Researcher: The target is phosphoribosyl-AMP cyclohydrolase from Actinomycetota.

Target sequence: MNELEEGTRLTLDFDKLAGVAATGARVVPVVLQDAGSGEVLFIGYANDQALKATLEERIAVLWSTSRNELWRKGATSGDVLALVDVRVNCEQNSLLYLVDRTTGGACHTNLPSGEARPTCYYRSVTDETTLRHLLQ

Starting minibinder: GKVKPSFINALKFLLKVFVKALKAGDPKEAEEAYYRFARFLRKVYGLSPKQLVKAAYAFAEVYGDRVDELTNKDAEKIIKYVKGQ

Predicted starting complex, target first:
């Protein structure tokens, strides 16, 4: 069991953004949202290459700041997110990918059933140290 | 089912990966690409294990050199063919 992904302790990585900035990566945050349900799925990053690939391939393509490479979400699991639309916020410093979950999954983690979780936001913060699972 | 218009692009991406792996001739790479493609086909079209093998190879045989021409209607024809067995 991966304690970070499956546990009930709140251990937020407040150093993440400072780490990304230190690499000099030229990225914006990207929110992924199911076009049908409106459910928010996860957040990632995109640079100009990732955005170009997304528009050309019509699937969600992100930039992995830790691996410094394109990340075709779901390419290794088959849970590819099919693109419906790409939107930008008012100041043009973030992106929204509206997508369809083809297999129903959107997270690299699995439900107890073994099926991919439909969102990465499957735990609720109940206090400053504690998480509660929402999906079983 | 509920095959949405956008799904064709996920299908085309996974088919391209599978075809590339088949052409590379590495059995391990081909097996990994097959499982990803087959999982998509199972979840989207509800195919049995036997039908999955048949469908994956039919897509590769018919569209392997022209994946970008594949439409949802074309995919449905392959799926109907496979299910009629």
């Amino acid at each position: 069991m991966n304690e970070l992904e499956e546990g009930t302790r709140l251990t937020l990585d407040f150093d993440k953004l400072a780490g990304v900035a230190a690499t000099g990566a030229r990225v914006v945050p990207v929110v992924l949202q199911d076009a049908g349900s409106g459910e928010v799925l996860f957040i990632g990053y995109a640079n100009d290459q990732a955005l170009k690939a997304t528009l050309e391939e019509r699937i969600a393509v992100l930039w992995s700041t830790s691996r410094n490479e394109l990340w075709r979400k779901g390419a290794t699991s088959g849970d590819v997110l099919a693109l419906v639309d790409v939107r930008v916020n008012c100041e043009q410093n973030s992106l929204l990918y509206l997508v369809d979950r083809t297999t129903g999954g959107a997270c690299h983690t699995n439900l107890p059933s073994g099926e991919a979780r439909p969102t990465c936001y499957y735990r609720s913060v109940t206090d400053e140290t504690t998480l509660r699972h929402l999906l079983q | 089912g509920k095959v949405k218009p956008s799904f064709i692009n996920a299908l085309k991406f996974l088919l391209k990966v599978f075809v590339k792996a088949l052409k590379a001739g590495d059995p391990k790479e081909a097996e990994e690409a097959y499982y990803r493609f087959a999982r998509f086909l199972r979840k989207v079209y509800g195919l049995s294990p036997k039908q999955l093998v048949k469908a994956a190879y039919a897509f590769a045989e018919v569209y392997g050199d022209r994946v970008d021409e594949l439409t949802n209607k074309d995919a449905e024809k392959i799926i109907k063919y496979v299910k009629g067995q």

Modeller: Every structure and outcome here is a computed prediction, not a laboratory measurement.

Researcher: The first trial is Ser6Arg. In binder helix 1, Ser6 touches target Ala82 and hydrogen-bonds to target Asp100. Does the variant bind better or worse than the start?

Modeller: Worse; predicted binding drops. Arginine forms a salt bridge with target Asp100 but rests against Val84 instead of Ala82, suggesting that a compact fit matters more than added charge. The start remains the current lead.

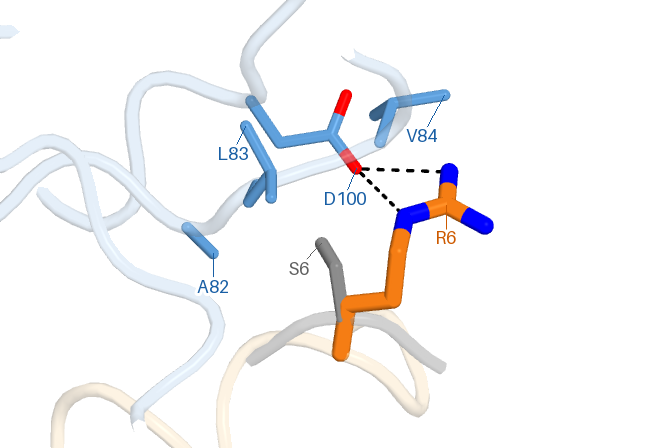
Ser6Arg near target Ala82, Val84 and Asp100, with the old side chain gray, the new one orange and target residues blue. In every panel, a dashed line is a polar contact in that particular model; a bond that most other predictions lack is treated as absent in the text.

Researcher: In binder helix 2, Arg36 contacts target Thr76 and Ser77, hydrogen-bonding to the Thr76 backbone. What's the likely effect of Arg36Leu?

Modeller: No real change is predicted, so it is not kept. Leucine loses the hydrogen bond but lies along target Thr76, Ser77 and Gly78, which may compensate.

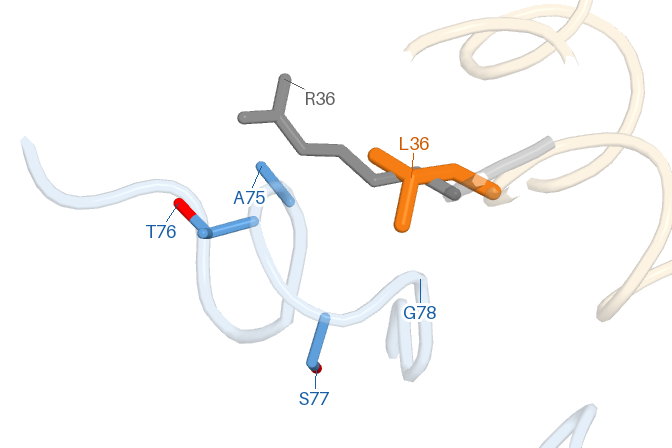
Arg36Leu beside target Thr76, Ser77 and Gly78.

Researcher: Does Arg36Asp, reversing the charge against that same target loop, hurt binding?

Modeller: No, modelled binding is essentially unchanged, and arginine stays. Aspartate still touches target Thr76 and Ser77 without the hydrogen bond, so this uncharged stretch apparently needs no positive partner.

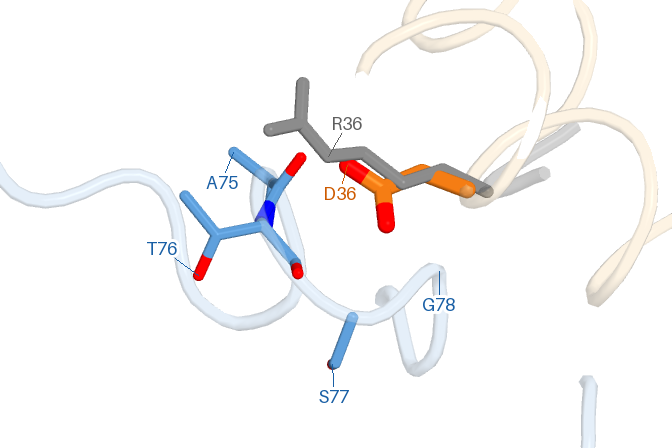
Arg36Asp beside target Thr76 and Ser77.

Researcher: Phe7, in binder helix 1, rests on target Asp100 and Thr102. Can Phe7Leu out-bind the current lead?

Modeller: No, it is predicted to tie, and is set aside. Leucine retains only target Thr102. Binder Val44 loses that threonine, while binder Arg39 gains packing and a hydrogen bond with target Thr103. A smaller hydrophobic group seems adequate.

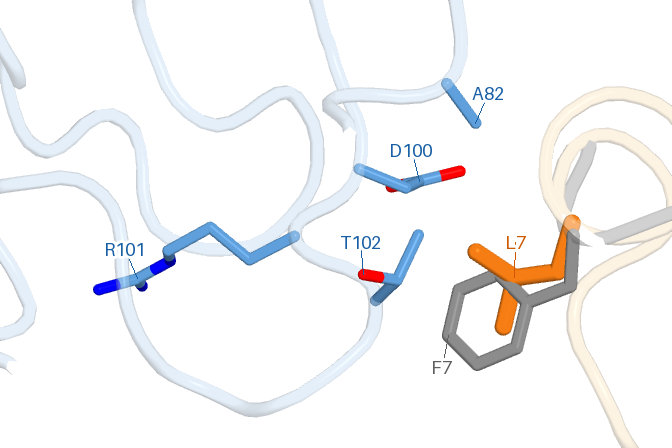
Phe7Leu near target Asp100 and Thr102.

Researcher: Asn9, in binder helix 1, lies against target Arg58. What happens with Asn9Glu?

Modeller: Predicted binding decreases sharply. The binder has no reliable placement, so contacts cannot explain the loss. An acid near an arginine does not guarantee a useful salt bridge.

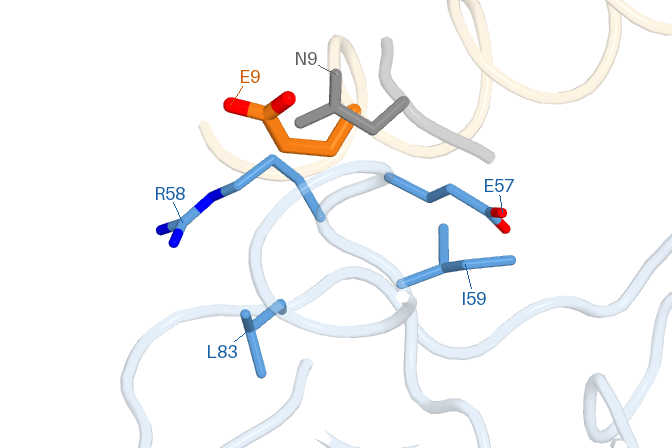
Asn9Glu near target Glu57, Arg58 and Ile59.

Researcher: True or false: Asn9Asp, putting a shorter acid by target Arg58, would boost affinity.

Modeller: False; predicted affinity goes down. The pose is again uncertain. Repulsion from nearby target Glu57 could disfavor both acids, but that is conjecture.

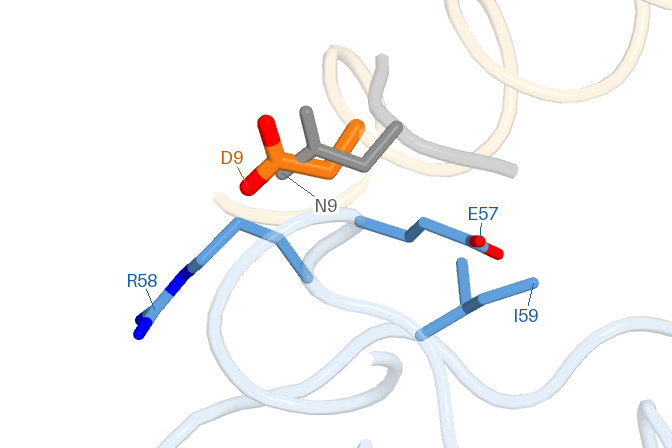
Asn9Asp near target Glu57, Arg58 and Ile59.

Researcher: Arg39, in binder helix 2, forms a salt bridge with target Asp79. Is Arg39Lys better or worse than the current lead?

Modeller: Far better in predicted binding, and it becomes the current lead. Lysine keeps the bridge, and binder Arg36 gains contact with target Gly78. The smaller charged group may fit this loop more easily, though the contacts hardly explain so large a gain.

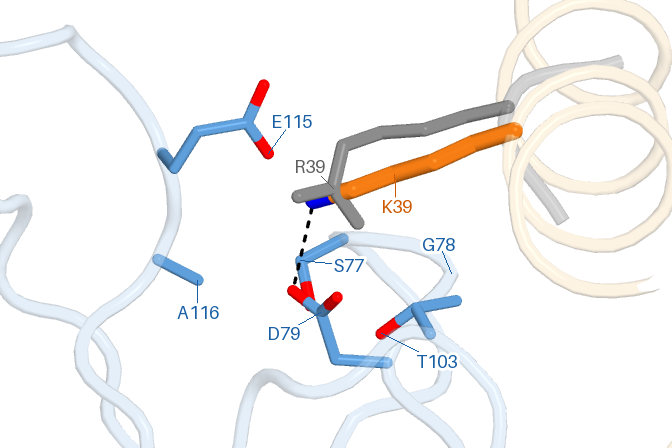
Arg39Lys near target Gly78, Asp79 and Thr103.

Researcher: With binder Lys39 in place, what's the likely effect of Ser6Arg? The serine still meets target Ala82 and Asp100.

Modeller: A large predicted loss. Arginine again bridges to target Asp100 and trades Ala82 for Val84. Binder Phe40 gains target Thr103, but binder Arg36 loses target Gly78. Arginine is probably too long to reproduce serine's fit.

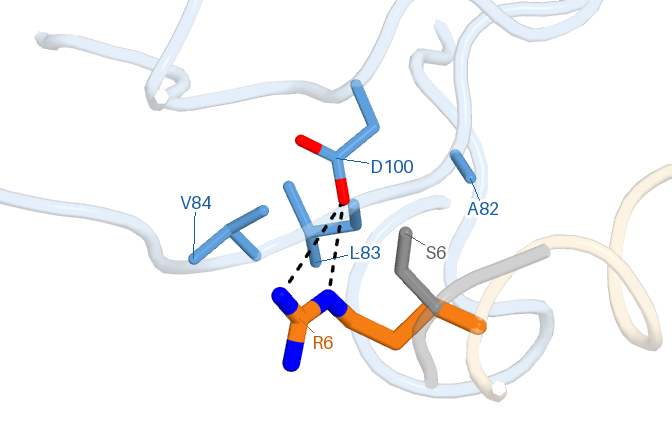
Ser6Arg near target Ala82, Val84 and Asp100.

Researcher: Val17, in binder helix 1, has no consistent contact with the target. Does Val17Gln hurt?

Modeller: No, computed binding is about the same, and valine stays. Glutamine finds no steady partner either, which may explain the tolerance. Binder Arg36 shifts its hydrogen bond from the backbone of target Thr76 to that of Ala75, while binder Lys39 touches target Thr103 and bonds to the target's Ser77 backbone.

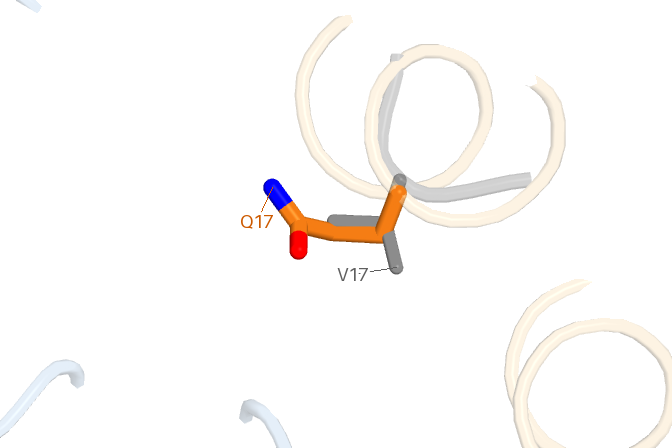
Val17Gln, with no target residue near enough to draw.

Researcher: Lys4, in a binder loop, lies against target Asp100 and forms a salt bridge with it. Can Lys4Asn out-bind the current lead?

Modeller: No, it is predicted to fall far short. Asparagine still touches target Asp100 and hydrogen-bonds to it, but binder Ser6 loses target Ala82. A neutral hydrogen bond seems a poor substitute for the charge pair.

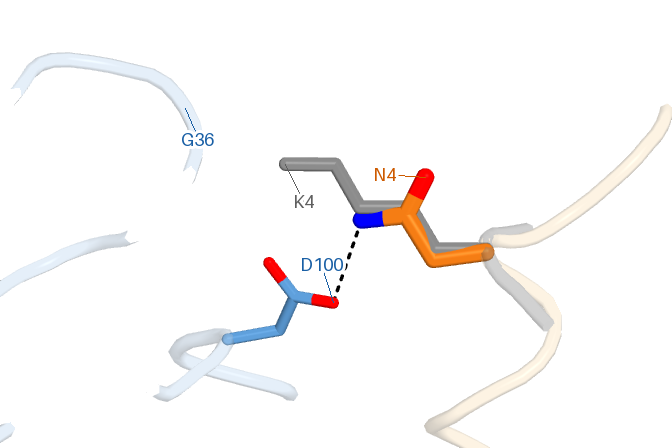
Lys4Asn near target Gly36 and Asp100.

Researcher: In the current lead, binder Phe7 covers target Asp100, Arg101 and Thr102. What happens with Phe7Ser?

Modeller: Expected binding falls steeply. Serine only grazes target Thr102, although binder Lys39 bonds to the target's Ser77 backbone and binder Phe40 reaches target Thr103. Since leucine is tolerated, the likely problem is lost hydrophobic bulk.

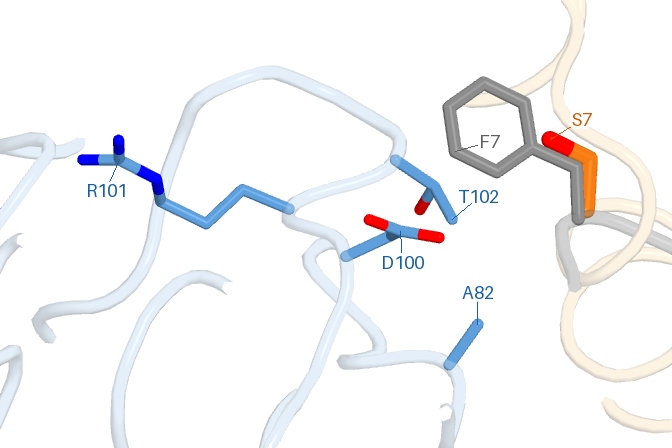
Phe7Ser near target Asp100, Arg101 and Thr102.

Researcher: Ala10, in binder helix 1, sits against target Val80. True or false: Ala10Leu would boost affinity.

Modeller: False; predicted affinity drops greatly. No dependable pose emerges, so the cause is uncertain, but a space suited to alanine's methyl group may not accommodate leucine.

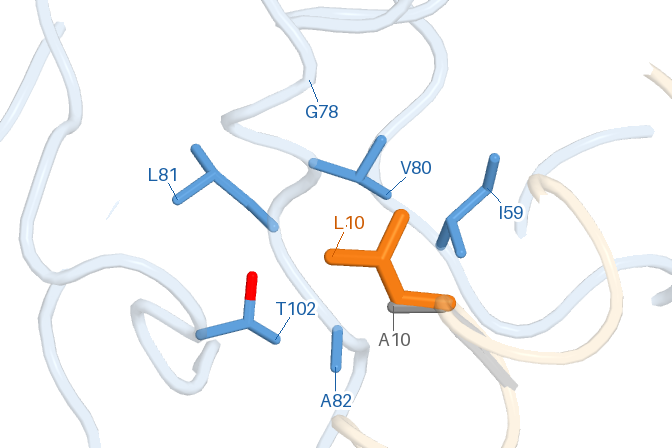
Ala10Leu, overlaid on the earlier design's pose, near target Ile59, Val80 and Ala82.

Researcher: Asn9Lys puts a positive charge where the binder's asparagine meets target Arg58. Better or worse?

Modeller: Far worse, by the prediction. The binder cannot be placed with confidence. Repulsion from target Arg58 is plausible, but the acids also lose, so this site may disfavor either charge.

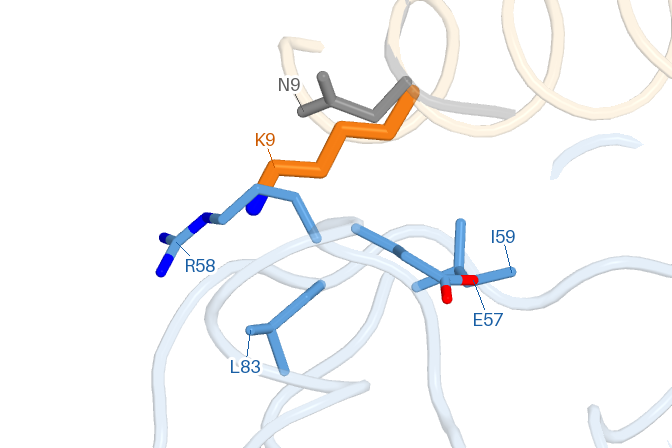
Asn9Lys, overlaid on the earlier design's pose, near target Glu57 and Arg58.

Researcher: Val44, in binder helix 2, touches target Thr102. What's the likely effect of Val44Gln?

Modeller: A large loss in modelled binding. Glutamine makes no lasting target contact. Valine's compact, nonpolar surface probably suits the threonine's methyl group better than a flexible amide does.

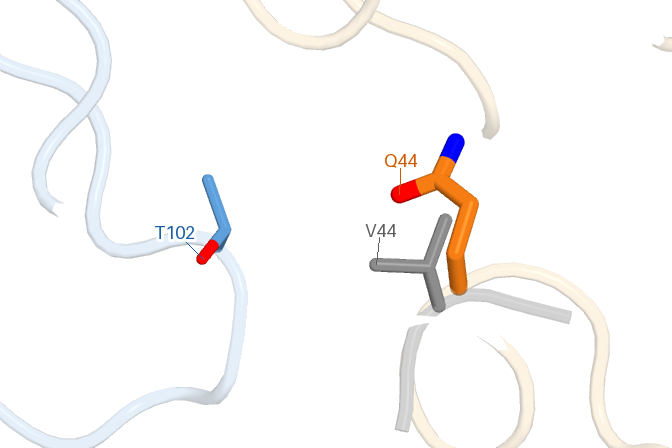
Val44Gln near target Thr102.

Researcher: Does Ser6Val hurt, given the serine's contact with target Ala82 and hydrogen bond to target Asp100?

Modeller: Yes, it hurts predicted binding badly. Valine touches both residues but cannot make the hydrogen bond. Together with the arginine mutation, this suggests the position needs both small size and a hydrogen-bond donor.

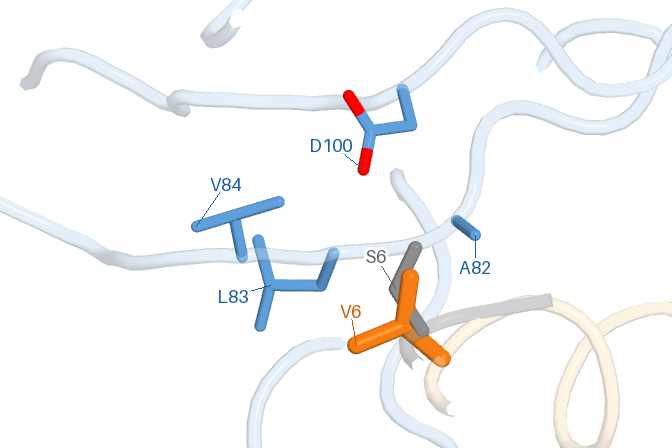
Ser6Val near target Ala82 and Asp100.

Researcher: Binder Lys39 has its salt bridge to target Asp79. Can Lys39Trp out-bind the current lead?

Modeller: No, it falls short in the prediction. Tryptophan hydrogen-bonds to target Asp79 and spreads over target Gly78, Thr103 and Glu115. Binder Leu14 gains contact with that glycine as binder Arg36 loses it. Broader packing apparently cannot repay the lost salt bridge.

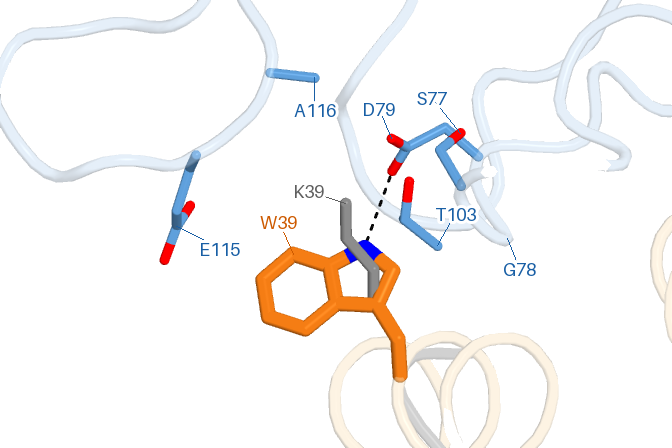
Lys39Trp near target Gly78, Asp79, Thr103 and Glu115.

Researcher: What happens with Asn9Ile, which swaps the amide against target Arg58 for a branched hydrocarbon?

Modeller: Computed binding decreases sharply. Isoleucine keeps that contact, but binder Ser6 loses target Ala82. Meanwhile binder Ala10 reaches target Thr102, binder Lys39 bonds to the target's Ser77 backbone, and binder Arg42 forms a salt bridge with target Glu115. The binder may sit differently, but these contacts do not clearly explain the loss.

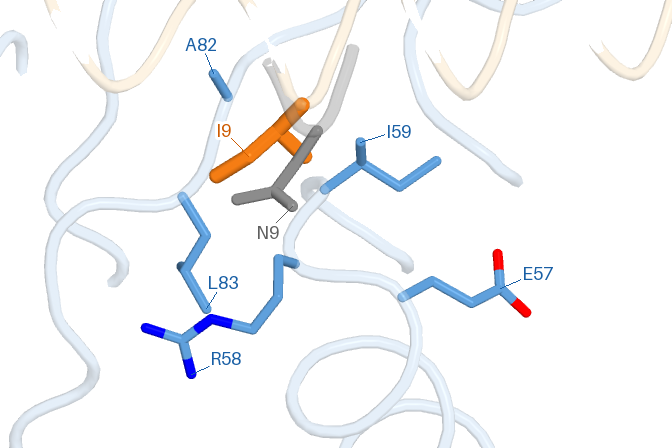
Asn9Ile near target Arg58, Ile59 and Ala82.

Researcher: True or false: Asn9Tyr, replacing that same neighbor of target Arg58, would boost affinity.

Modeller: True, predicted affinity goes up, and this becomes the current lead. Tyrosine lies against target Arg58, and binder Lys39 gains a hydrogen bond to the target's Ser77 backbone. That bond also appears in losing variants, so the likelier cause is the aromatic ring, whose flat face can pair well with arginine.

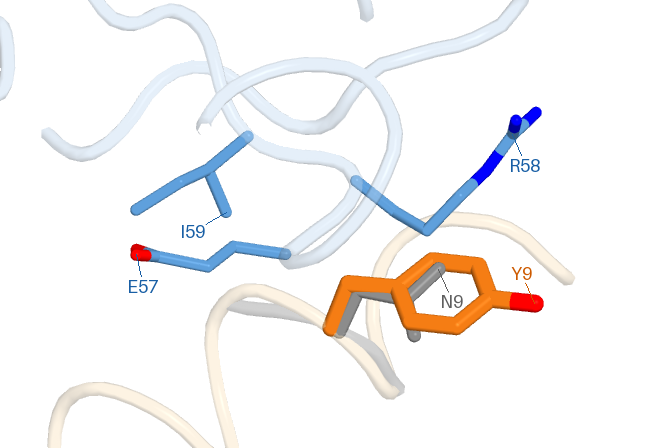
Asn9Tyr near target Glu57, Arg58 and Ile59.

Researcher: Binder Arg36 now touches target Thr76 and Gly78 and hydrogen-bonds to the Thr76 backbone. Does Arg36Pro bind better or worse?

Modeller: Better; predicted binding improves, and the mutation is kept. Proline rests on target Ala75 and Thr76 without that hydrogen bond, and binder Lys39 loses its bond to target Ser77. Since leucine and aspartate only tie in an earlier background, proline's rigid, compact ring may be what suits this loop.

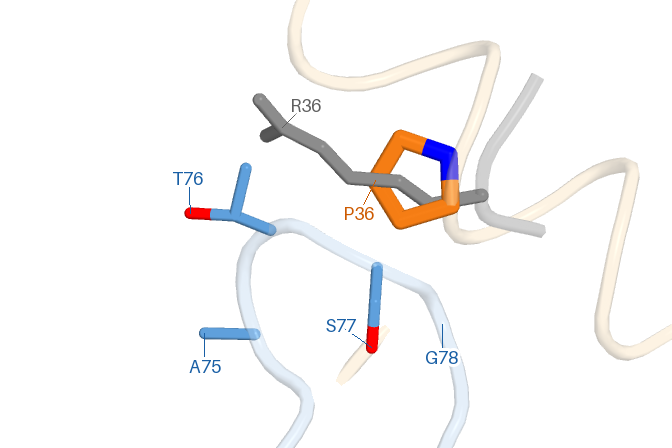
Arg36Pro near target Ala75, Thr76 and Gly78.

Researcher: Which design is best overall?

Modeller: The one carrying Arg39Lys, Asn9Tyr and Arg36Pro. It is predicted to bind far better than the start, with a confidently modelled interface.

Final sequence: GKVKPSFIYALKFLLKVFVKALKAGDPKEAEEAYYPFAKFLRKVYGLSPKQLVKAAYAFAEVYGDRVDELTNKDAEKIIKYVKGQ

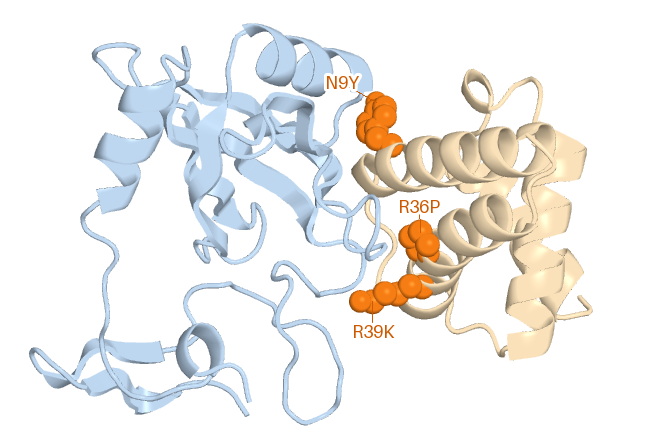
The whole final complex, with the target pale blue, the binder pale orange and the side chains changed by Asn9Tyr, Arg36Pro and Arg39Lys as orange spheres.

Researcher: What does this target want from a binder?

Modeller: Around target Asp100, the predictions favor a positive charge at binder Lys4, a small hydrogen-bond donor at Ser6 and hydrophobic bulk at position 7, either phenylalanine or leucine. Further along helix 1, they favor aromatic Tyr9 against target Arg58 and small Ala10 against target Val80. Binder Phe13 covers target Ile59, Arg72, Ala75 and Val80, and binder Leu14 also meets that valine, though no trial varies either.

On helix 2, they favor compact Pro36 against target Ala75 and Thr76, Lys39 paired with target Asp79, and nonpolar Val44 against target Thr102. Binder Phe40 shares that threonine, while binder Lys43 touches target Thr103 and pairs with target Glu115; both are untested.

The predictions disfavor losing the binder's charges at 4 and 39, arginine or valine at 6, serine at 7, charged residues or isoleucine at 9, leucine at 10 and glutamine at 44. Additional contacts alone do not reliably improve predicted binding; the size and chemistry of each side chain appear to matter more.